# A helical minibinder on the aromatic face of a cold-shock protein

The binder covers a β-sheet face of a cold-shock protein, where exposed aromatic rings lie inside a rim of charged and polar side chains. Nothing here comes from a binding measurement: the structures and the effects of every swap are computed predictions.

Target sequence: MTQHGIVKFFNTEKGYGFIKPDDGGRDIFVHVTAVSRAGLPSLDQGQKVAFEIEPDKKGKGPKAVNLVVLPGA

Starting binder, 79 residues: SLEDREDSLAYKLLDKLASEALKIVKKEKKKDPNLDMAAAMRKIVEKRVIARGLAHILKKFPVQIDQYINAVIEFDEAQ

A model of the two together, with the target as the first chain:
């Protein structure tokens, strides 16, 4: 299920951050591996993205996968 | 929005505090190999958030704090 959201925070040094879903769900964790697979070196606060949620594994919480950066609003 | 900017600042603070907690807990782990690093880091982060008068952040981002702590540990282990 593809969702849309906005990057709230991304630590470029350590390679992780959070996305706020447009539909008002909980903020979703994103790791730089998903960003690299999208062909991007990093994310910036305020970027609009499409993503899917990979469910919680081993208590690590859900995370964004299949990331695509969308044109700005 | 003002809320989005406040949330972004909260995430920056949590990231900073988790990184600081890692440095402290790594030293303690060398002395006590049985130390649960994530639990110890969580206690430090919570204490410092409360000390700043920002206890509401702990209620707003309960899962996200754990995800930050685990991510910081995993990043350090990958070095």
């Amino acid at each position: 299920m593809t969702q849309h959201g906005i990057v709230k925070f991304f630590n470029t040094e350590k390679g992780y951050g959070f996305i706020k879903p447009d539909d008002g769900g909980r903020d979703i964790f994103v790791h730089v591996t998903a960003v690299s697979r999208a062909g991007l070196p990093s994310l910036d606060q305020g970027q609009k993205v499409a993503f899917e949620i990979e469910p919680d594994k081993k208590g690590k919480g859900p995370k964004a996968v299949n990331l695509v950066v969308l044109p700005g609003a | 929005s003002l809320e989005d900017r406040e949330d972004s600042l909260a995430y920056k603070l949590l990231d900073k505090l988790a990184s600081e907690a890692l440095k402290i807990v790594k030293k303690e782990k060398k002395k006590d190999p049985n130390l649960d690093m994530a639990a110890a880091m969580r206690k430090i982060v919570e204490k410092r958030v409360i000390a700043r008068g920002l206890a509401h952040i702990l209620k707003k981002f309960p899962v996200q704090i754990d995800q930050y702590i685990n991510a910081v540990i995993e990043f350090d282990e990958a070095q």

Target F9, Y16, F18 and F29 form the aromatic patch, bordered by target K8, K14, K20, D27 and K60. The binder meets it with helices 1 and 4. Each design is built from and compared with the working design, the best so far, which is initially the starting binder. Swaps always refer to binder residues.

## 1. Y11->S

Y11->S, in helix 1, is predicted to be deleterious. The tyrosine lies against target K8, F9, F18 and D27 and hydrogen-bonds to that aspartate. With serine, the binder cannot be placed reliably, probably because so short a side chain leaves the aromatic patch uncovered.

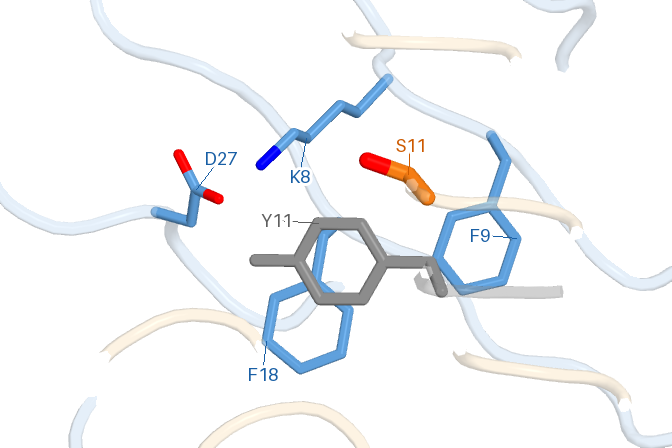
Y11->S beside target K8, F9, F18 and D27, with the old side chain gray, the new one orange and target residues blue. In every panel, a dashed line is a polar contact in that particular model; the discussion ignores those that don't recur across predictions.

## 2. D4->M + D15->V + F75->E

Together, D4->M + D15->V + F75->E are predicted to be deleterious. In helix 1, D4 forms a salt bridge with target K20, and D15 hydrogen-bonds to target N11 and Y16; their hydrophobic replacements cannot do the same. In helix 4, glutamate replaces a ring resting on target K14. The new complex is uncertain, and no single swap can be blamed.

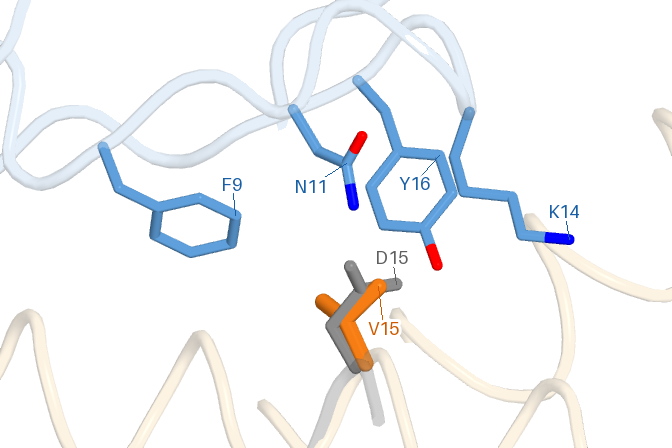
D15->V with target F9, N11, K14 and Y16.

## 3. S8->W

The prediction for S8->W is neutral. This helix 1 serine hydrogen-bonds to target Q45 and the backbone of target K8. Tryptophan instead leans on target F9 and Q45, while binder D4 loses its salt bridge to target K20. Added packing may offset the lost polar contacts. The working design keeps serine.

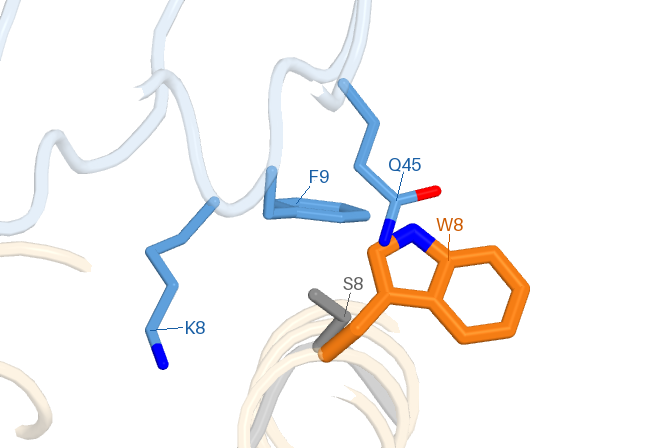
S8->W with target K8, F9 and Q45.

## 4. K12->Q + D15->E + F75->V

K12->Q + D15->E + F75->V is predicted to be a deleterious combination. Beforehand, binder K12 and D15 both touch target F9, and binder F75 touches target K14. Glutamate keeps the charge at position 15 but may be too long for the hydrogen bonds to target N11 and Y16. With combined swaps and no dependable structure, that remains a guess.

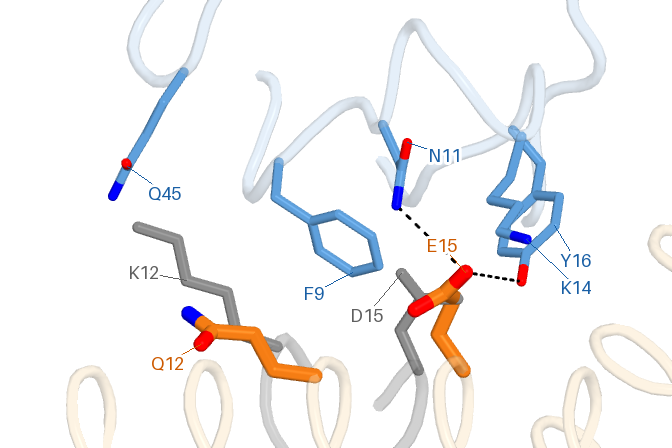
D15->E and K12->Q with target F9, N11, K14, Y16 and Q45.

## 5. D4->Y + D7->Q + K12->I

A deleterious effect is predicted for D4->Y + D7->Q + K12->I, all in helix 1. The design removes the acids that pair with target K20 and K8 and puts a branched side chain where lysine meets target F9. Lost charge pairing is a plausible cause, though the swaps are not separated and the binder's placement is unclear.

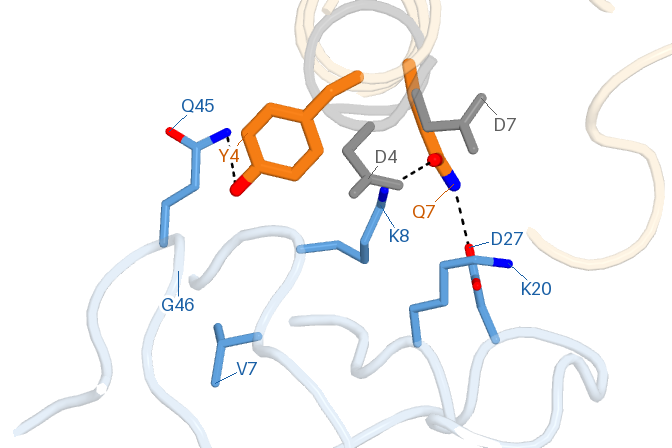
D4->Y and D7->Q near target K8, K20, D27 and Q45.

## 6. D15->S

On its own, D15->S is predicted to be deleterious. Aspartate sits against target F9 and N11 and hydrogen-bonds to target N11 and Y16, whereas the serine design has no trustworthy binding geometry. Polarity alone seems insufficient here; aspartate's reach, its charge or both probably matter.

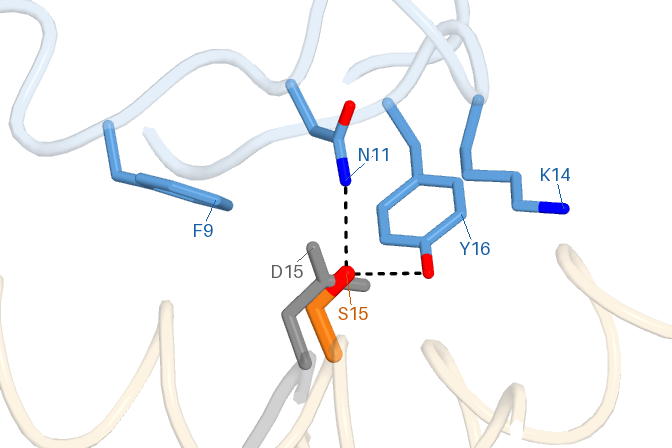
D15->S with target F9, N11, K14 and Y16.

## 7. F75->Y

F75->Y, near the end of helix 4, is predicted to be neutral. Either ring rests against target K14, and the added hydroxyl finds no partner in this design. Phenylalanine stays in the working design.

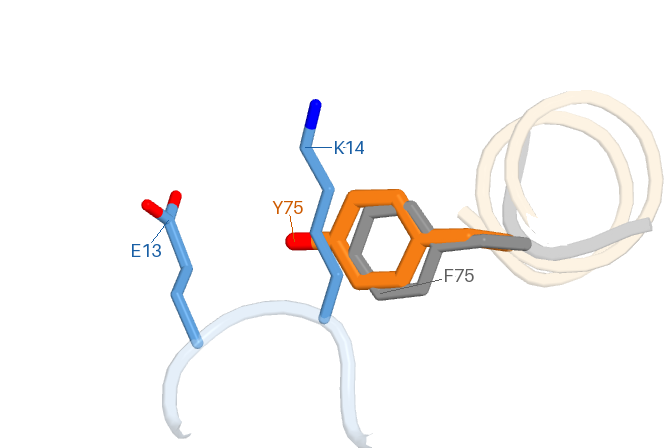
F75->Y with target E13 and K14.

## 8. Y11->E

Y11->E comes out as deleterious in the prediction, with no reliable model of the complex. The swap removes the ring that meets target F9 and F18 and would bring a negative charge near target D27. Since serine also fares worse, losing the large ring is the likely common cause.

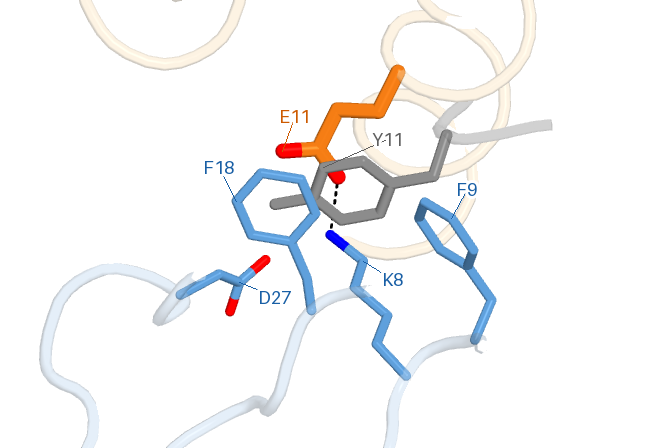
Y11->E with target K8, F9, F18 and D27.

## 9. K12->H + D15->I + A71->V

The design with K12->H + D15->I + A71->V is predicted to be deleterious. Histidine replaces a lysine touching target F9, and isoleucine cannot make aspartate's hydrogen bonds to target N11 and Y16. In helix 4, A71 fits against target Y16 and F29, where valine may be crowded. The binding geometry is uncertain, so these explanations are tentative.

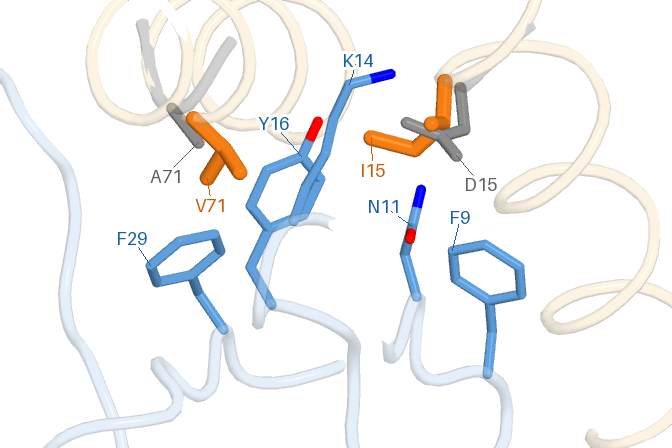
D15->I and A71->V, laid onto the earlier design's pose, with target F9, N11, K14, Y16 and F29.

## 10. V63->I + N70->D + F75->Y

V63->I + N70->D + F75->Y, all in helix 4, is predicted to be beneficial. Position 63 only grazes target R26 before and after, and the ring at 75 stays against target K14. Unlike the asparagine, D70 brushes target K60, while binder E74 loses its salt bridge to that lysine. An extra acid may suit the lysine-rich rim, but the contacts do not explain the gain. All three swaps enter the working design.

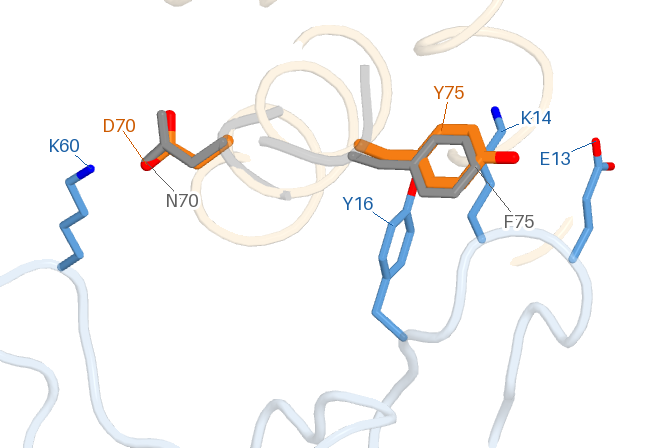
F75->Y and N70->D with target E13, K14, Y16 and K60.

## 11. E3->W + D15->N + Q67->D

For E3->W + D15->N + Q67->D, the predicted effect is strongly deleterious. E3 in helix 1 has no lasting target contact, and asparagine removes the charge at position 15. Q67 in helix 4 lies against target F29 and hydrogen-bonds to the backbone of target P62; aspartate is shorter and lacks glutamine's amide donor. Either of the last two changes could be costly, but no convincing complex emerges to show how.

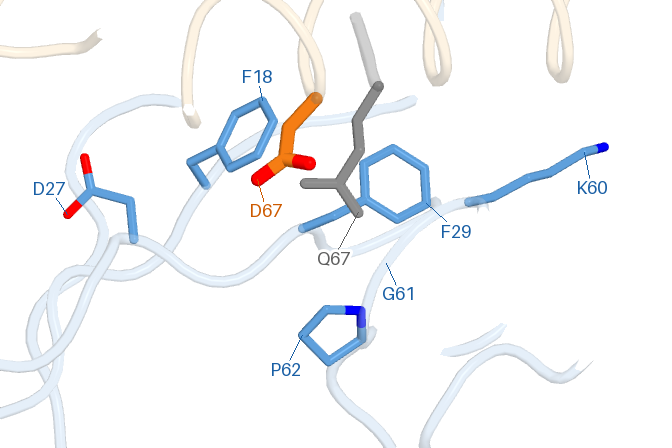
Q67->D with target F18, D27, F29, K60, G61 and P62.

## 12. E3->R

E3->R is predicted to be deleterious, although neither residue steadily touches the target. The neighbouring binder D4 loses its salt bridge to target K20. Reversing a charge near that lysine may be unfavorable, but the bridge also disappears in the neutral design 3, so its loss is an incomplete explanation.

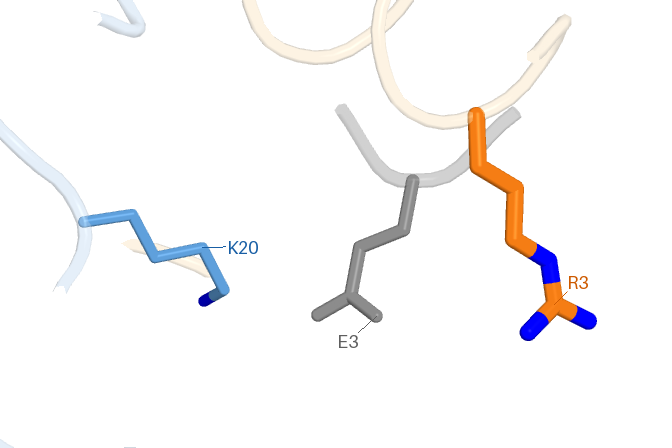
E3->R with target K20.

## 13. Y68->I

Y68->I, in helix 4, is predicted to be strongly beneficial. Tyrosine contacts target F9, Y16 and F18, while isoleucine keeps only Y16 and F18. Elsewhere, binder D15 shifts from target F9 to target K14, binder V72 also reaches K14, and binder E74 gains a hydrogen bond to target H31. The smaller hydrophobic side chain probably lets the helices settle better onto the sheet. The working design takes this swap.

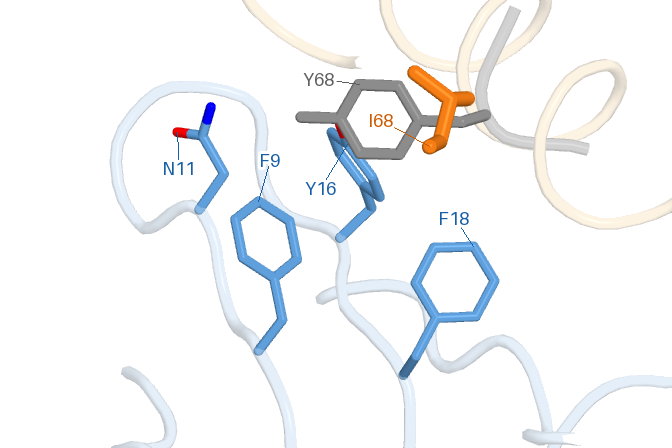
Y68->I with target F9, N11, Y16 and F18.

## 14. K31->L + Q64->Y + Y75->L

A strongly deleterious result is predicted for K31->L + Q64->Y + Y75->L. Position 31 in helix 1 makes no stable target contact either way. In helix 4, Y64 keeps glutamine's contact with target F18 and its hydrogen bond to the backbone of target D27, and adds packing against D27. L75 still touches target K14 but loses tyrosine's packing and hydrogen bond with target E13.

Binder D4 gains a salt bridge to target K8, and binder D15 gains contact with target F9 and Y16, so added contacts do not ensure improvement. Bulk at 64 or the missing ring at 75 may be responsible.

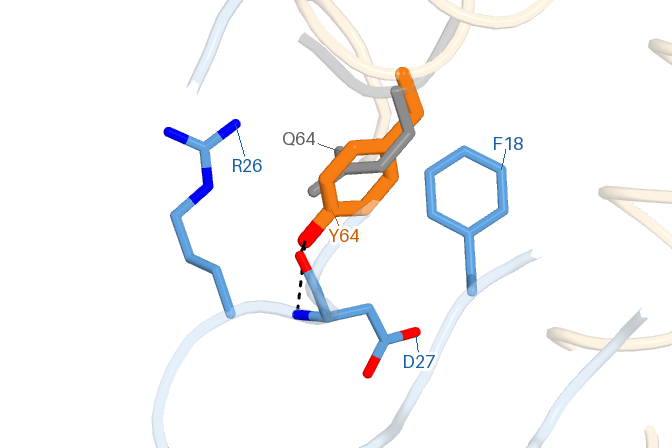
Q64->Y with target F18, R26 and D27.

## 15. D70->M

D70->M is predicted to be neutral. The glancing contact with target K60 disappears, binder E74 loses its packing against target H31, and binder D15 regains target F9. An acid at this peripheral position appears dispensable, though the working design retains it.

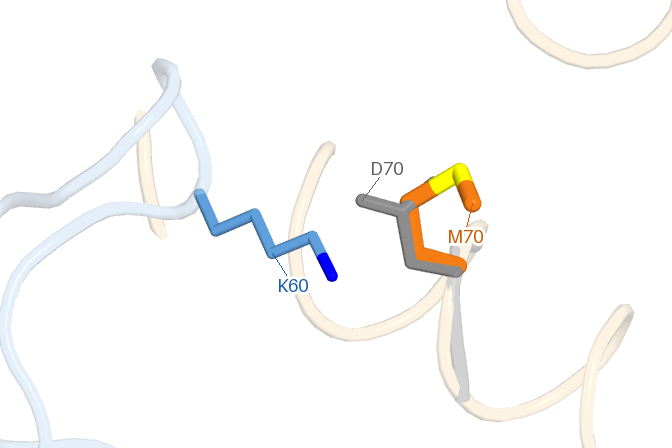
D70->M with target K60.

## 16. Q64->L + A71->V + E74->L

The helix 4 swaps Q64->L + A71->V + E74->L are predicted to be deleterious. L64 touches target F18 and D27 but loses the backbone hydrogen bond to D27. V71 keeps target Y16 but loses target F29, L74 gives up target H31, and binder Q67 slips off target F18. The more hydrophobic face seems to fit less well, though each swap's share is unknown.

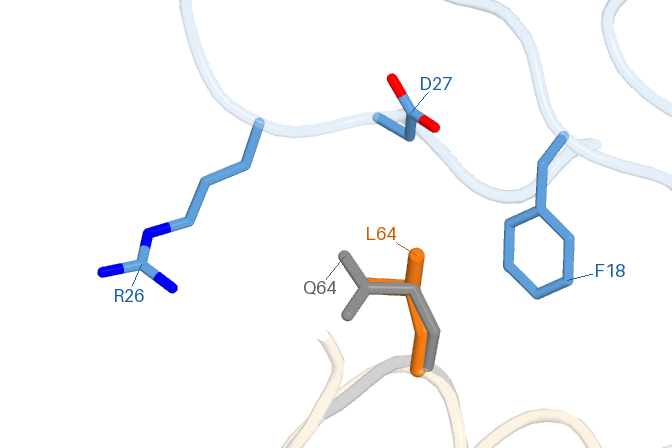
Q64->L with target F18, R26 and D27.

## 17. Y11->F + Q67->L + Y75->E

Y11->F + Q67->L + Y75->E is predicted to be strongly deleterious. Much of the packing survives, but each position loses hydrogen bonding: 11 with target D27, 67 with the backbone of target K60 and P62, and 75 with target E13, which the new glutamate may also repel. Binder E74 also loses target H31, and binder D4 its packing against target K20. Taken together, this suggests that packing alone cannot replace these polar contacts.

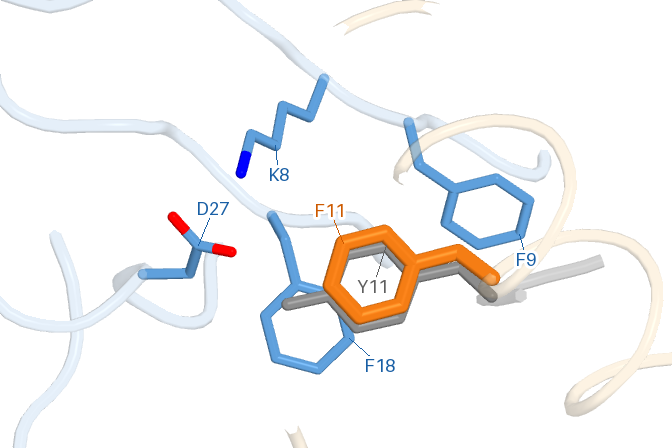
Y11->F with target K8, F9, F18 and D27.

## What the target wants from a binder

The best overall is design 13, carrying V63->I + Y68->I + N70->D + F75->Y. Relative to the start, this set is predicted to be strongly beneficial, and its interface is modelled with confidence.

Final binder: SLEDREDSLAYKLLDKLASEALKIVKKEKKKDPNLDMAAAMRKIVEKRVIARGLAHILKKFPIQIDQIIDAVIEYDEAQ

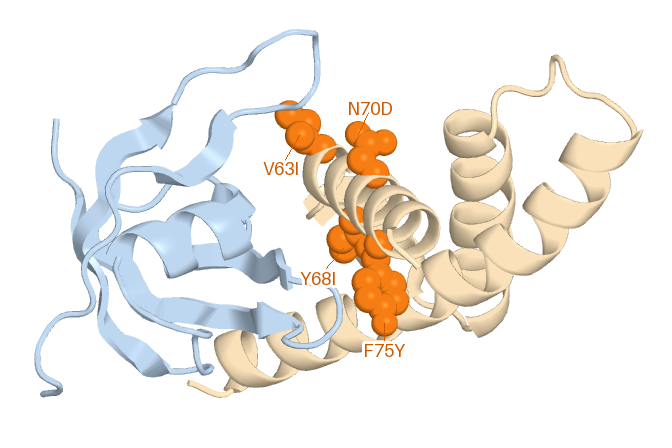
The final complex, with the target pale blue, the binder pale orange and side chains that differ from the start as orange spheres.

Over the target's aromatic patch, the predictions favor a tyrosine ring at binder position 11 and a compact hydrophobic residue, isoleucine, at 68. They also favor aspartate at 15, which in the final model hydrogen-bonds to target N11 and Y16 and forms a salt bridge with target K14. Single swaps support all three choices.

Combined swaps give weaker support to a small alanine at 71, glutamines at 64 and 67 that bond to the target backbone, acids at 4 and 7 facing target K20 and K8, glutamate at 74 for target H31, and an aromatic ring at 75 against target K14. Binder positions 8 and 70 each tolerate a very different side chain.

The predictions argue against a small or acidic residue at 11, replacing the aspartate at 15, arginine at 3, and trading the binder's hydrogen-bonding side chains for purely hydrophobic ones around the rim.